# Side-chain swaps in a minibinder for a Corallococcus hydrolase-domain protein

The target is a beta-lactamase hydrolase domain-containing protein from Corallococcus: MATERIKLGERWTVELSQPTRERVEALAAEGFRSLVNLRTSEEVGQALSPDEEGAVARQHGLQYLHMPVPPSNLGTEAARKFDEAVARLPAPTLVHCASGRRAGLLTLTQVARAEGLSGDDAVARAERLGIELNDQAKSILRQYADGEGRR

The starting design is a helical minibinder of 69 residues: SNEENVKILKGLLKEAKRLFKKGEKVKAKRTAEVIYEEVMVYKSQSSDKEYHKALNKIKDEAAKIAESK

Structure prediction before any mutation:
């Protein structure tokens, strides 16, 4: 089975694996304007370090954001920080971590707010899209979608 | 419980090894990365040293798969 991406509207695409150098080099030609990397520098199995990835991305005309999110630090505060960090990135934006689970959750928090989804509707959206959320991630998504004033 | 969490992760590790042996390396590496993520979460939720040792052992085995060519 090939590595998959999940498109969330016109603005967001979630990468379900760690991109190779070649994949990063191709993103601009595929129409992406921005790349977001949520890995911490200490994570194993990185084909490119966050700094190396950023250098490649910028050489190919992408805006690059490294916002390290340890798996233990996922929560509504991480979602708030993500919202602030990505606010001015040009679309379309590719978001990745290692497995896509952090990227999927944080991107869904943004989609839920932008579309006014309830927490339950946001979780249902994730299931239909094939975005993997464990119980903790579902709780975070519900809290974020339901807990602060939606627009 | 701690015991249930270790059992679940050992199952995922067995699956990652099975996938790797079958040549499905992309899926094996992704499963190994999920194991790493869950270990870090479980370790943040408990200070039990024996539990941490079991989790670290699983994490280290998963890392071998994640870092494979």
């Amino acid at each position: 089975m090939a590595t998959e991406r999940i498109k969330l509207g016109e603005r967001w695409t979630v990468e379900l694996s760690q991109p190779t150098r070649e994949r990063v080099e191709a993103l601009a030609a595929e129409g992406f304007r921005s790349l977001v990397n949520l890995r911490t520098s200490e994570e194993v199995g990185q084909a490119l370090s966050p700094d190396e990835e950023g250098a490649v991305a910028r050489q190919h005309g992408l805006q690059y954001l490294h916002m390290p999110v340890p798996p233990s630090n996922l929560g509504t505060e991480a979602a708030r920080k993500f919202d602030e960090a990505v606010a001015r990135l040009p679309a379309p934006t590719l978001v990745h971590c290692a497995s896509g689970r952090r990227a999927g959750l944080l991107t869904l928090t943004q989609v839920a707010r932008a579309e006014g989804l309830s927490g339950d509707d946001a979780v249902a959206r994730a299931e239909r899209l094939g975005i993997e959320l464990n119980d903790q991630a579902k709780s975070i998504l519900r809290q974020y979608a339901d807990g602060e004033g939606r627009r | 419980s701690n015991e249930e969490n270790v059992k679940i992760l050992k199952g995922l590790l067995k699956e990652a090894k099975r996938l790797f042996k079958k040549g499905e390396k992309v899926k094996a590496k992704r499963t190994a990365e999920v194991i790493y993520e869950e270990v870090m979460v479980y370790k943040s939720q408990s200070s039990d040293k024996e539990y941490h040792k079991a989790l670290n052992k699983i994490k280290d085995e998963a890392a071998k798969i994640a870092e494979s060519k």

The site consists mostly of target loops, with Arg101 and Arg102 contributed by a helix. The binder lays its second helix across them, mixing charged and nonpolar contacts, while its third helix reaches target Val44. All structures and binding outcomes here come from computation, not measurement.

Each trial is compared with the parent sequence, meaning the best design so far. Swaps always refer to binder positions.

## Trial 1: R30E/E67N

Problem: In helix 2, Arg30 forms a salt bridge with target Glu132, hydrogen-bonds to the backbone of Leu16 and Ser99, and packs against Ser99. In helix 3, Glu67 rests on target Val44. What follows from making them glutamate and asparagine?

Solution: The variant is predicted to bind worse, with no reliable pose. Glutamate would plausibly repel Glu132, though either swap could contribute.

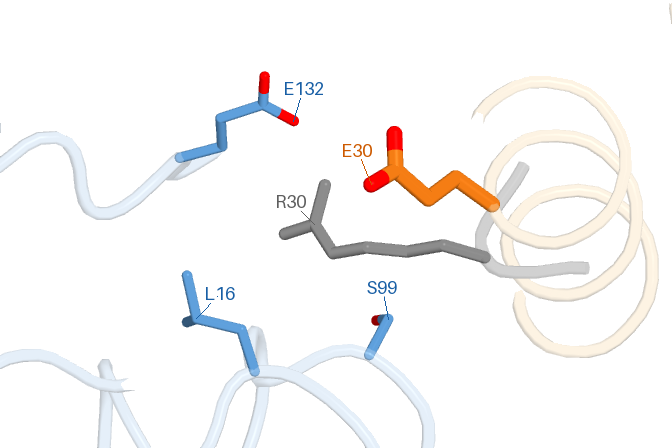
R30E near target Leu16, Ser99 and Glu132, with the old side chain gray, the new one orange and target residues blue. Each close-up shows one of several predicted models, with close polar atoms joined by dashes; a bond that most other predictions lack is treated as absent in the text.

## Trial 2: V26A/K27G

Problem: In helix 2, Val26 grazes target Thr3 and Lys27 has no lasting target contact. What does trimming both do?

Solution: Trimming is predicted to be deleterious, and the binder's placement becomes uncertain. Such sparse contacts explain little, but glycine may loosen the helix.

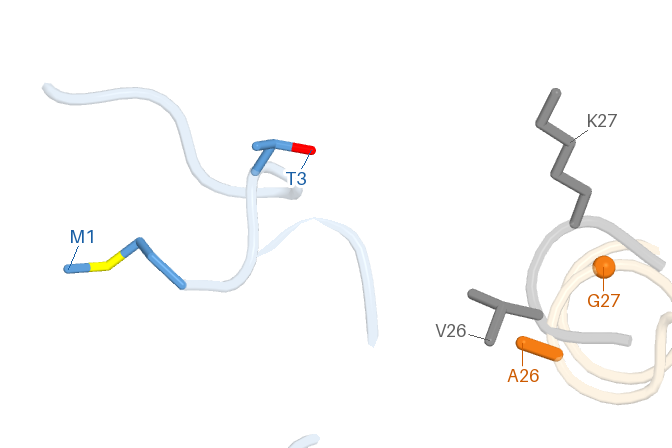
V26A/K27G with target Met1 and Thr3.

## Trial 3: Y36L

Problem: Tyr36, in helix 2, packs against target Glu43. How does leucine compare?

Solution: It is predicted to bind worse, and no dependable complex emerges. The ring's packing may matter in this particular parent sequence.

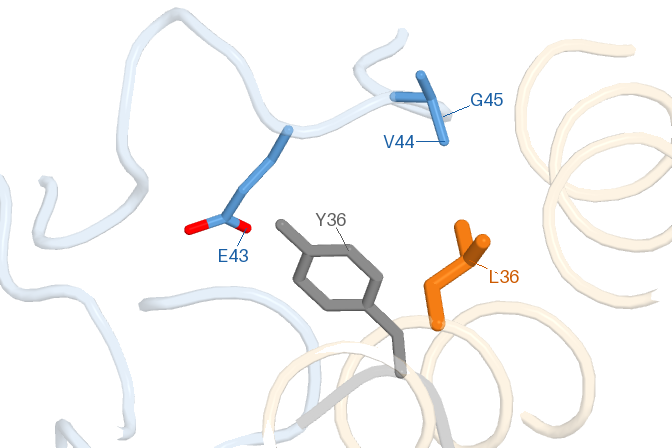
Y36L beside target Glu43, Val44 and Gly45.

## Trial 4: S44M/E67V

Problem: The binder's Ser44, in helix 2, brushes target Ser72, and Glu67 lies against target Val44. What if both become nonpolar?

Solution: The pair is predicted to be deleterious. With no clear pose, neither side chain can be singled out as the cause.

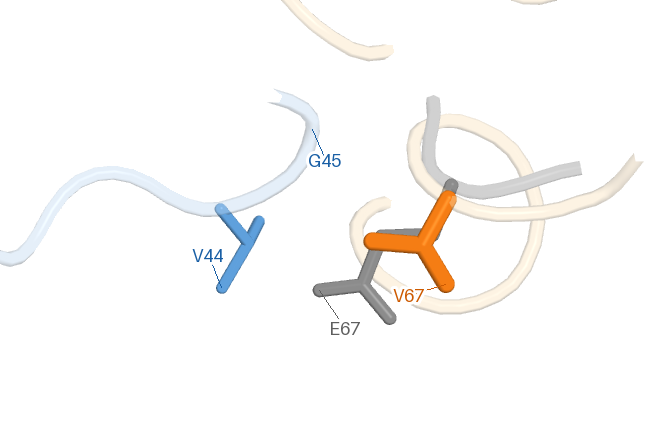
E67V near target Val44 and Gly45.

## Trial 5: E37I/E67M

Problem: Glu37, in helix 2, packs on target Pro71, hydrogen-bonds to Ser99 and forms a salt bridge with Arg102. Glu67 contacts target Val44. How do isoleucine and methionine fare?

Solution: This design is predicted to bind worse and has no well-defined placement. Isoleucine cannot supply the carboxylate's polar bonds, a likely cost, although the swaps are not tested separately.

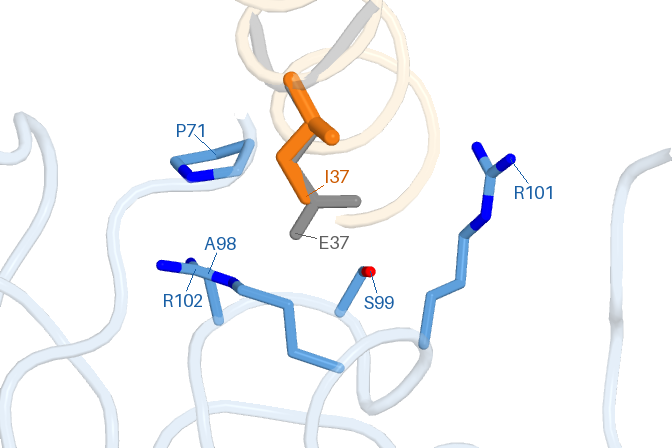
E37I, overlaid on the parent sequence's pose, among target Pro71, Ser99, Arg101 and Arg102.

## Trial 6: A66L

Problem: Ala66, in helix 3, lightly touches target Val44 and Gly45. What does a larger side chain do?

Solution: Leucine is predicted to be deleterious, leaving the pose unresolved. There may be little room beside this loop.

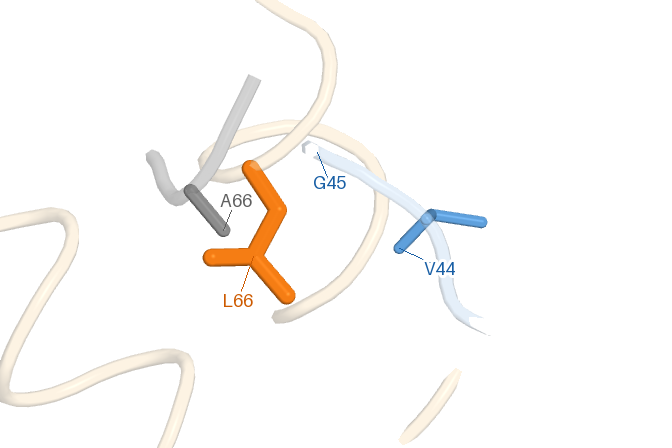
A66L next to target Val44 and Gly45.

## Trial 7: E33R/E38D

Problem: In helix 2, Glu33 hydrogen-bonds to target Gln18 and packs on Ala98. Glu38 has a salt bridge to target Arg101 and a hydrogen bond to Asn134. What comes of reversing one charge and shortening the other side chain?

Solution: The variant is predicted to bind far better and becomes the parent sequence. Arg33 hydrogen-bonds to target Ser17 and the Ala98 backbone, and packs on Gln18 and Ala98. Asp38 keeps the Arg101 bridge but loses Asn134. The backbone bond may help seat the helix, but the gain belongs to the pair.

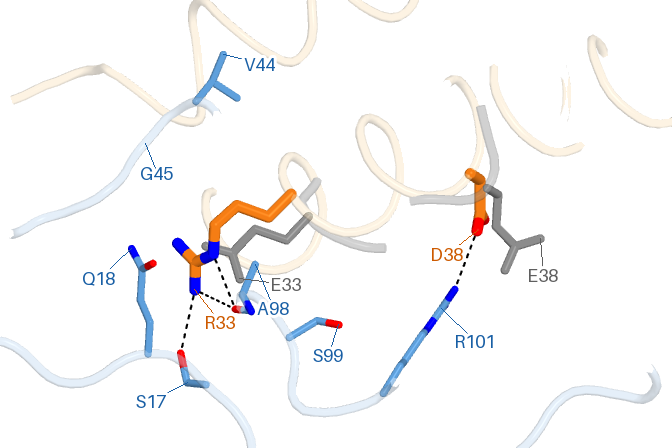
E33R/E38D with target Ser17, Gln18, Ala98 and Arg101.

## Trial 8: E67Y

Problem: Glu67 still packs against target Val44. How does an aromatic ring serve here?

Solution: Tyrosine is predicted to bind far worse, without a trustworthy pose. Its broad, rigid ring may fit less easily than a flexible chain.

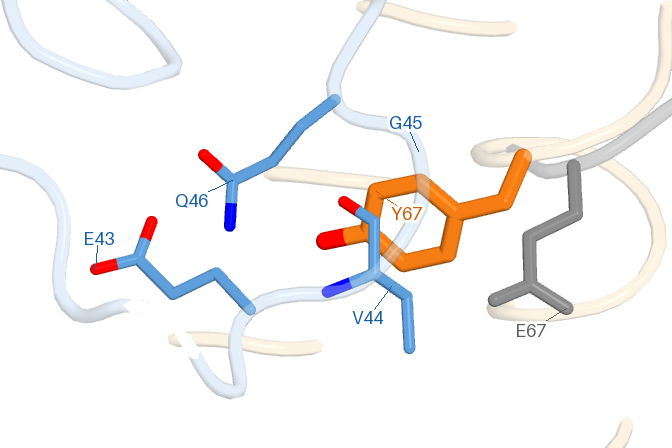
E67Y, overlaid on the parent sequence's pose, near target Glu43, Val44, Gly45 and Gln46.

## Trial 9: R30H/M40S

Problem: Arg30 holds target Leu16, Ser99 and Glu132, while Met40, also in helix 2, skims target Ser72. What is the effect of histidine and serine?

Solution: Together they are predicted to be strongly deleterious, and no convincing complex forms. Histidine is shorter and mostly uncharged, so it probably cannot replace arginine's bonds. Losing methionine may also count.

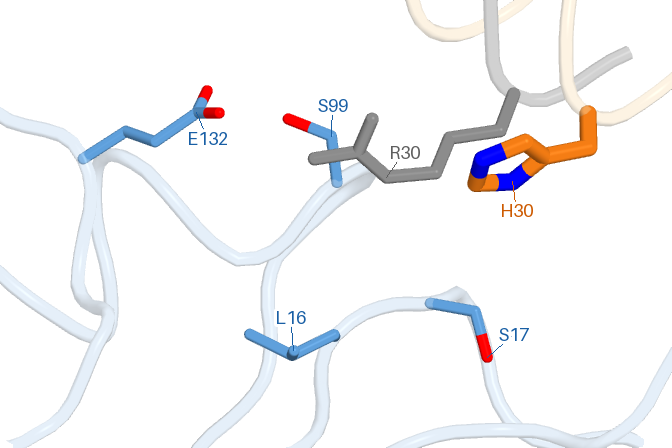
R30H near target Leu16, Ser17, Ser99 and Glu132.

## Trial 10: V34Q

Problem: In this parent sequence, Val34 of helix 2 only grazes target Ser99 and Arg101. What does a longer, polar residue bring?

Solution: The design is predicted to bind far worse. Yet Gln34 packs on both residues and hydrogen-bonds to target Glu132, and Arg30 gains packing on Leu16. These contacts do not explain the loss, though burying a polar amide may be costly.

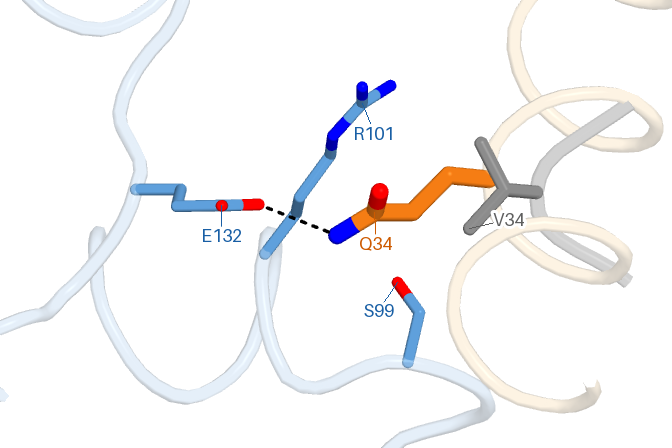
V34Q with target Ser99, Arg101 and Glu132.

## Trial 11: Y36R/V41M

Problem: Tyr36 now leans on target Val44, and Val41, in helix 2, on target Pro71. What happens with arginine and methionine?

Solution: The swaps are predicted to be strongly deleterious, and the pose is uncertain. A charge beside Val44 or extra length against Pro71 could each be responsible.

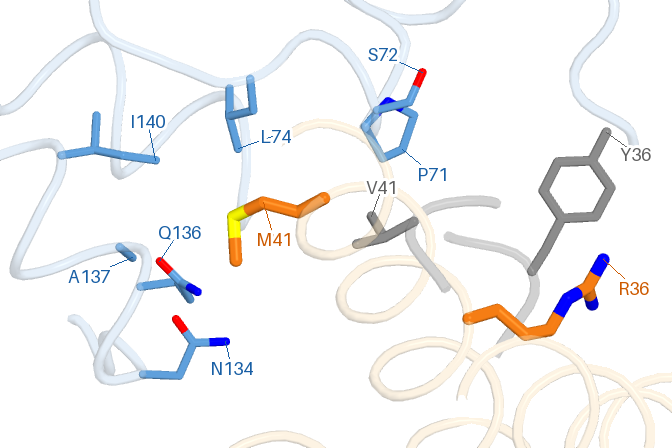
Y36R/V41M with target residues including Pro71, Ser72, Asn134 and Gln136.

## Trial 12: R33Q

Problem: Arg33 hydrogen-bonds to target Ser17 and the Ala98 backbone, and packs on Gln18 and Ala98. How does a neutral amide compare?

Solution: Glutamine is predicted to bind better and is carried forward. It retains the Ala98 packing and trades the other contacts for a hydrogen bond to the backbone of target Val44. Linking those loops may suit the site, and the position evidently needs no positive charge.

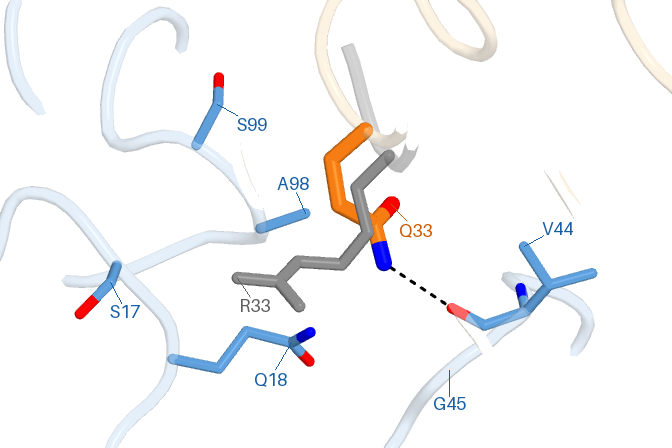
R33Q among target Ser17, Gln18, Val44 and Ala98.

## Trial 13: Y36E/E67D

Problem: Tyr36 and Glu67 both pack on target Val44. What if they become glutamate and aspartate?

Solution: The result is predicted to bind far worse, with no settled placement. Both swaps remove nonpolar surface, and the acid at 36 may also be repelled by target Glu42 and Glu43.

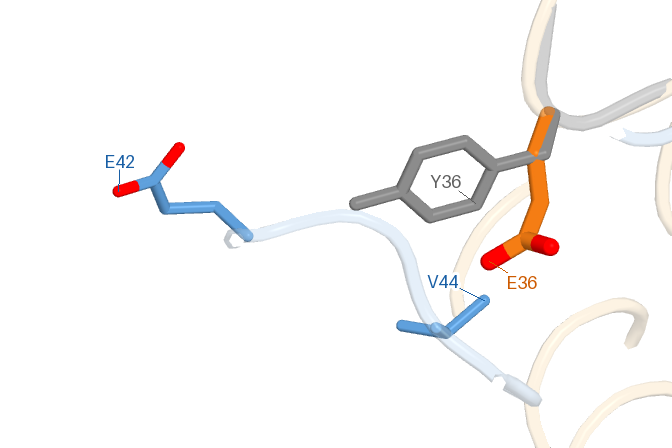
Y36E, overlaid on the parent sequence's pose, near target Glu42 and Val44.

## Trial 14: Q33W/Y36E

Problem: Gln33 bonds to the target's Val44 backbone and packs on Ala98, while Tyr36 rests on Val44. How do tryptophan and glutamate fare?

Solution: They are predicted to be strongly deleterious, again without a reliable pose. Y36E is shared with the previous trial, which casts suspicion on it, but tryptophan could also crowd the loops.

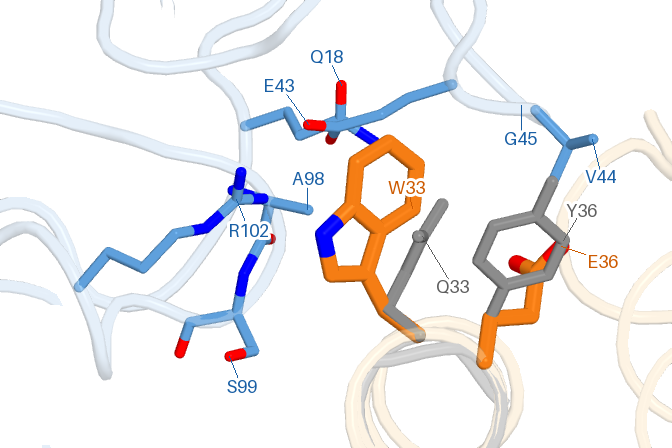
Q33W/Y36E, overlaid on the parent sequence's pose, with target Gln18, Glu43, Val44 and Ala98.

## Trial 15: E67K

Problem: Glu67 lies against target Val44. What does reversing its charge do?

Solution: The swap is predicted to be neutral, and the parent sequence stays. Lys67 packs on Val44 too, suggesting that the flexible carbon chain matters more than the sign of its charge.

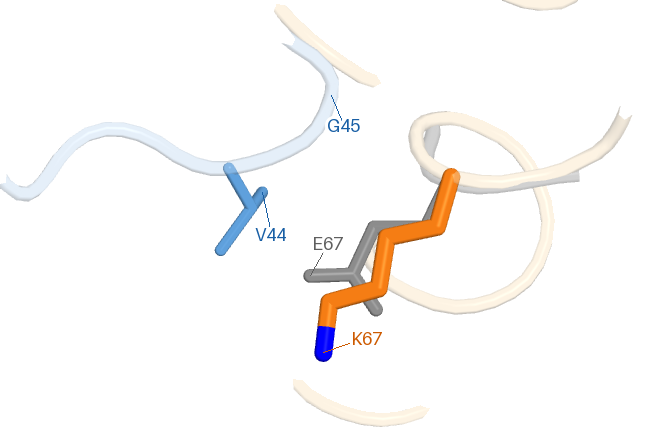
E67K beside target Val44 and Gly45.

## Trial 16: Y36F/E67G

Problem: Tyr36 and Glu67 each contact target Val44. What follows if one loses its hydroxyl and the other its whole side chain?

Solution: This variant is predicted to bind worse. Phe36 still packs on Val44, whereas Gly67 makes no lasting contact. Glycine is the likelier cause, though it is not isolated.

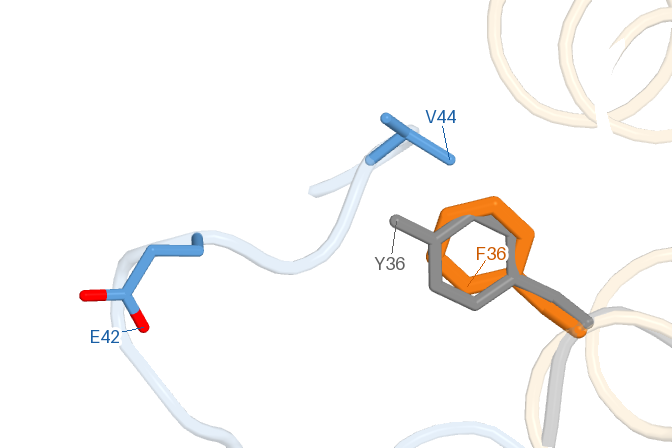
Y36F near target Glu42 and Val44.

## Trial 17: I8Y/Y36L

Problem: Ile8, in helix 1, has no steady contact with the target, and Tyr36 packs on target Val44. What do tyrosine at 8 and leucine at 36 do together?

Solution: The pair is predicted to be beneficial and enters the parent sequence. Tyr8 just reaches target Arg101, and Leu36 only brushes Val44, which hardly explains the gain. Y36L alone was unfavorable in trial 3, so the difference may come from Tyr8, from the intervening swaps at 33 and 38, or both.

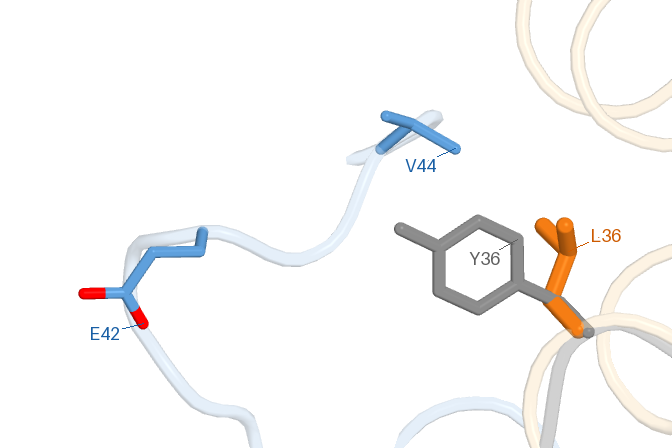
Y36L beside target Glu42 and Val44.

## Trial 18: Q45M/A66P

Problem: Gln45, in helix 2, grazes target Gln136, and Ala66 lightly touches target Val44 and Gly45. How do methionine and proline compare?

Solution: They are predicted to be deleterious. Met45 has no stable target contact, Pro66 brushes only Gly45, and Glu67 loses its packing on Val44. Proline may distort the end of helix 3.

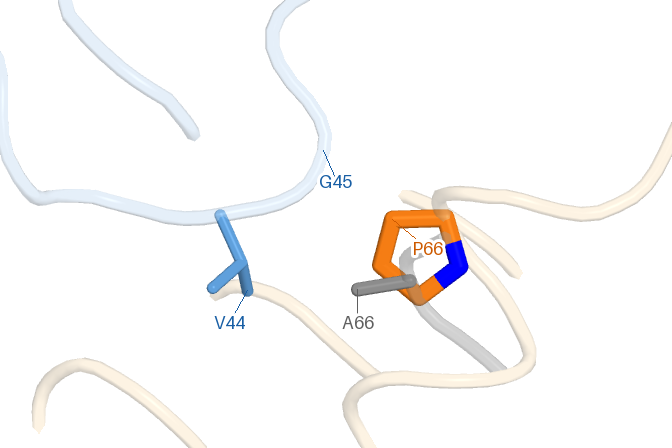
A66P next to target Val44 and Gly45.

## Trial 19: R30E/V34T

Problem: Arg30 retains its bonds to target Leu16, Ser99 and Glu132, and Val34 packs on target Arg101. What do glutamate and threonine make of these positions?

Solution: The design is predicted to bind far worse. Glu30 merely touches target Ser17, and Thr34 only skims Ser99 and Arg101. Losing arginine's network probably matters, although threonine's polarity may add to the cost.

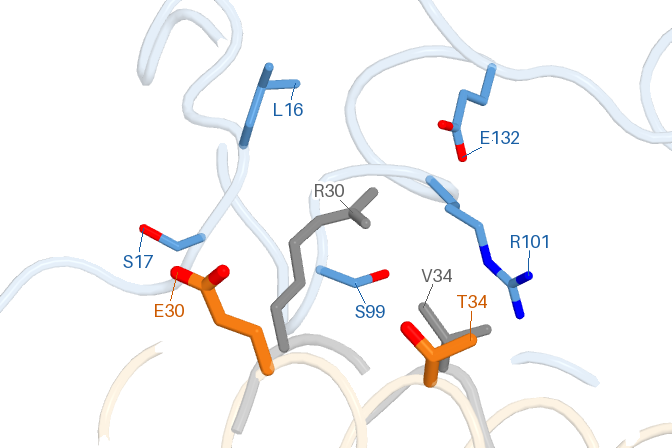
R30E/V34T with target Leu16, Ser17, Ser99, Arg101 and Glu132.

## The final design: I8Y/E33Q/Y36L/E38D

The best design overall comes from trial 17: SNEENVKYLKGLLKEAKRLFKKGEKVKAKRTAQVILEDVMVYKSQSSDKEYHKALNKIKDEAAKIAESK

It is predicted to bind far better than the starting design, and its interface is modelled with confidence.

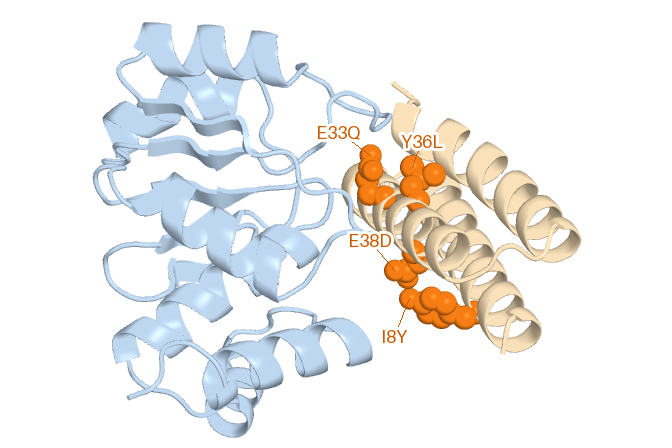
The final complex, with the target pale blue, the binder pale orange and side chains that differ from the start as orange spheres.

## What this target wants

The predictions favor a second helix whose charges complement the site. Arg30 pairs with target Glu132 and bonds to the Leu16 and Ser99 backbone. Glu37 bridges target Arg101 and Arg102 and hydrogen-bonds to Ser99, while Asp38 also pairs with Arg101. At 33, neutral glutamine is preferred to arginine and reaches the target's Val44 backbone.

Modest packing completes the modelled interface: Val34 on target Arg101, Met40 and Val41 on Pro71, and a flexible glutamate or lysine at 67 on Val44. Leucine at 36 is favored only in the later design, alongside Tyr8.

The predictions argue against glutamine at 34, leucine at 66 and tyrosine at 67. On the weaker evidence of paired swaps, they also discourage replacing Arg30 or Glu37, placing a charge at 36, and putting glycine or proline into the helices.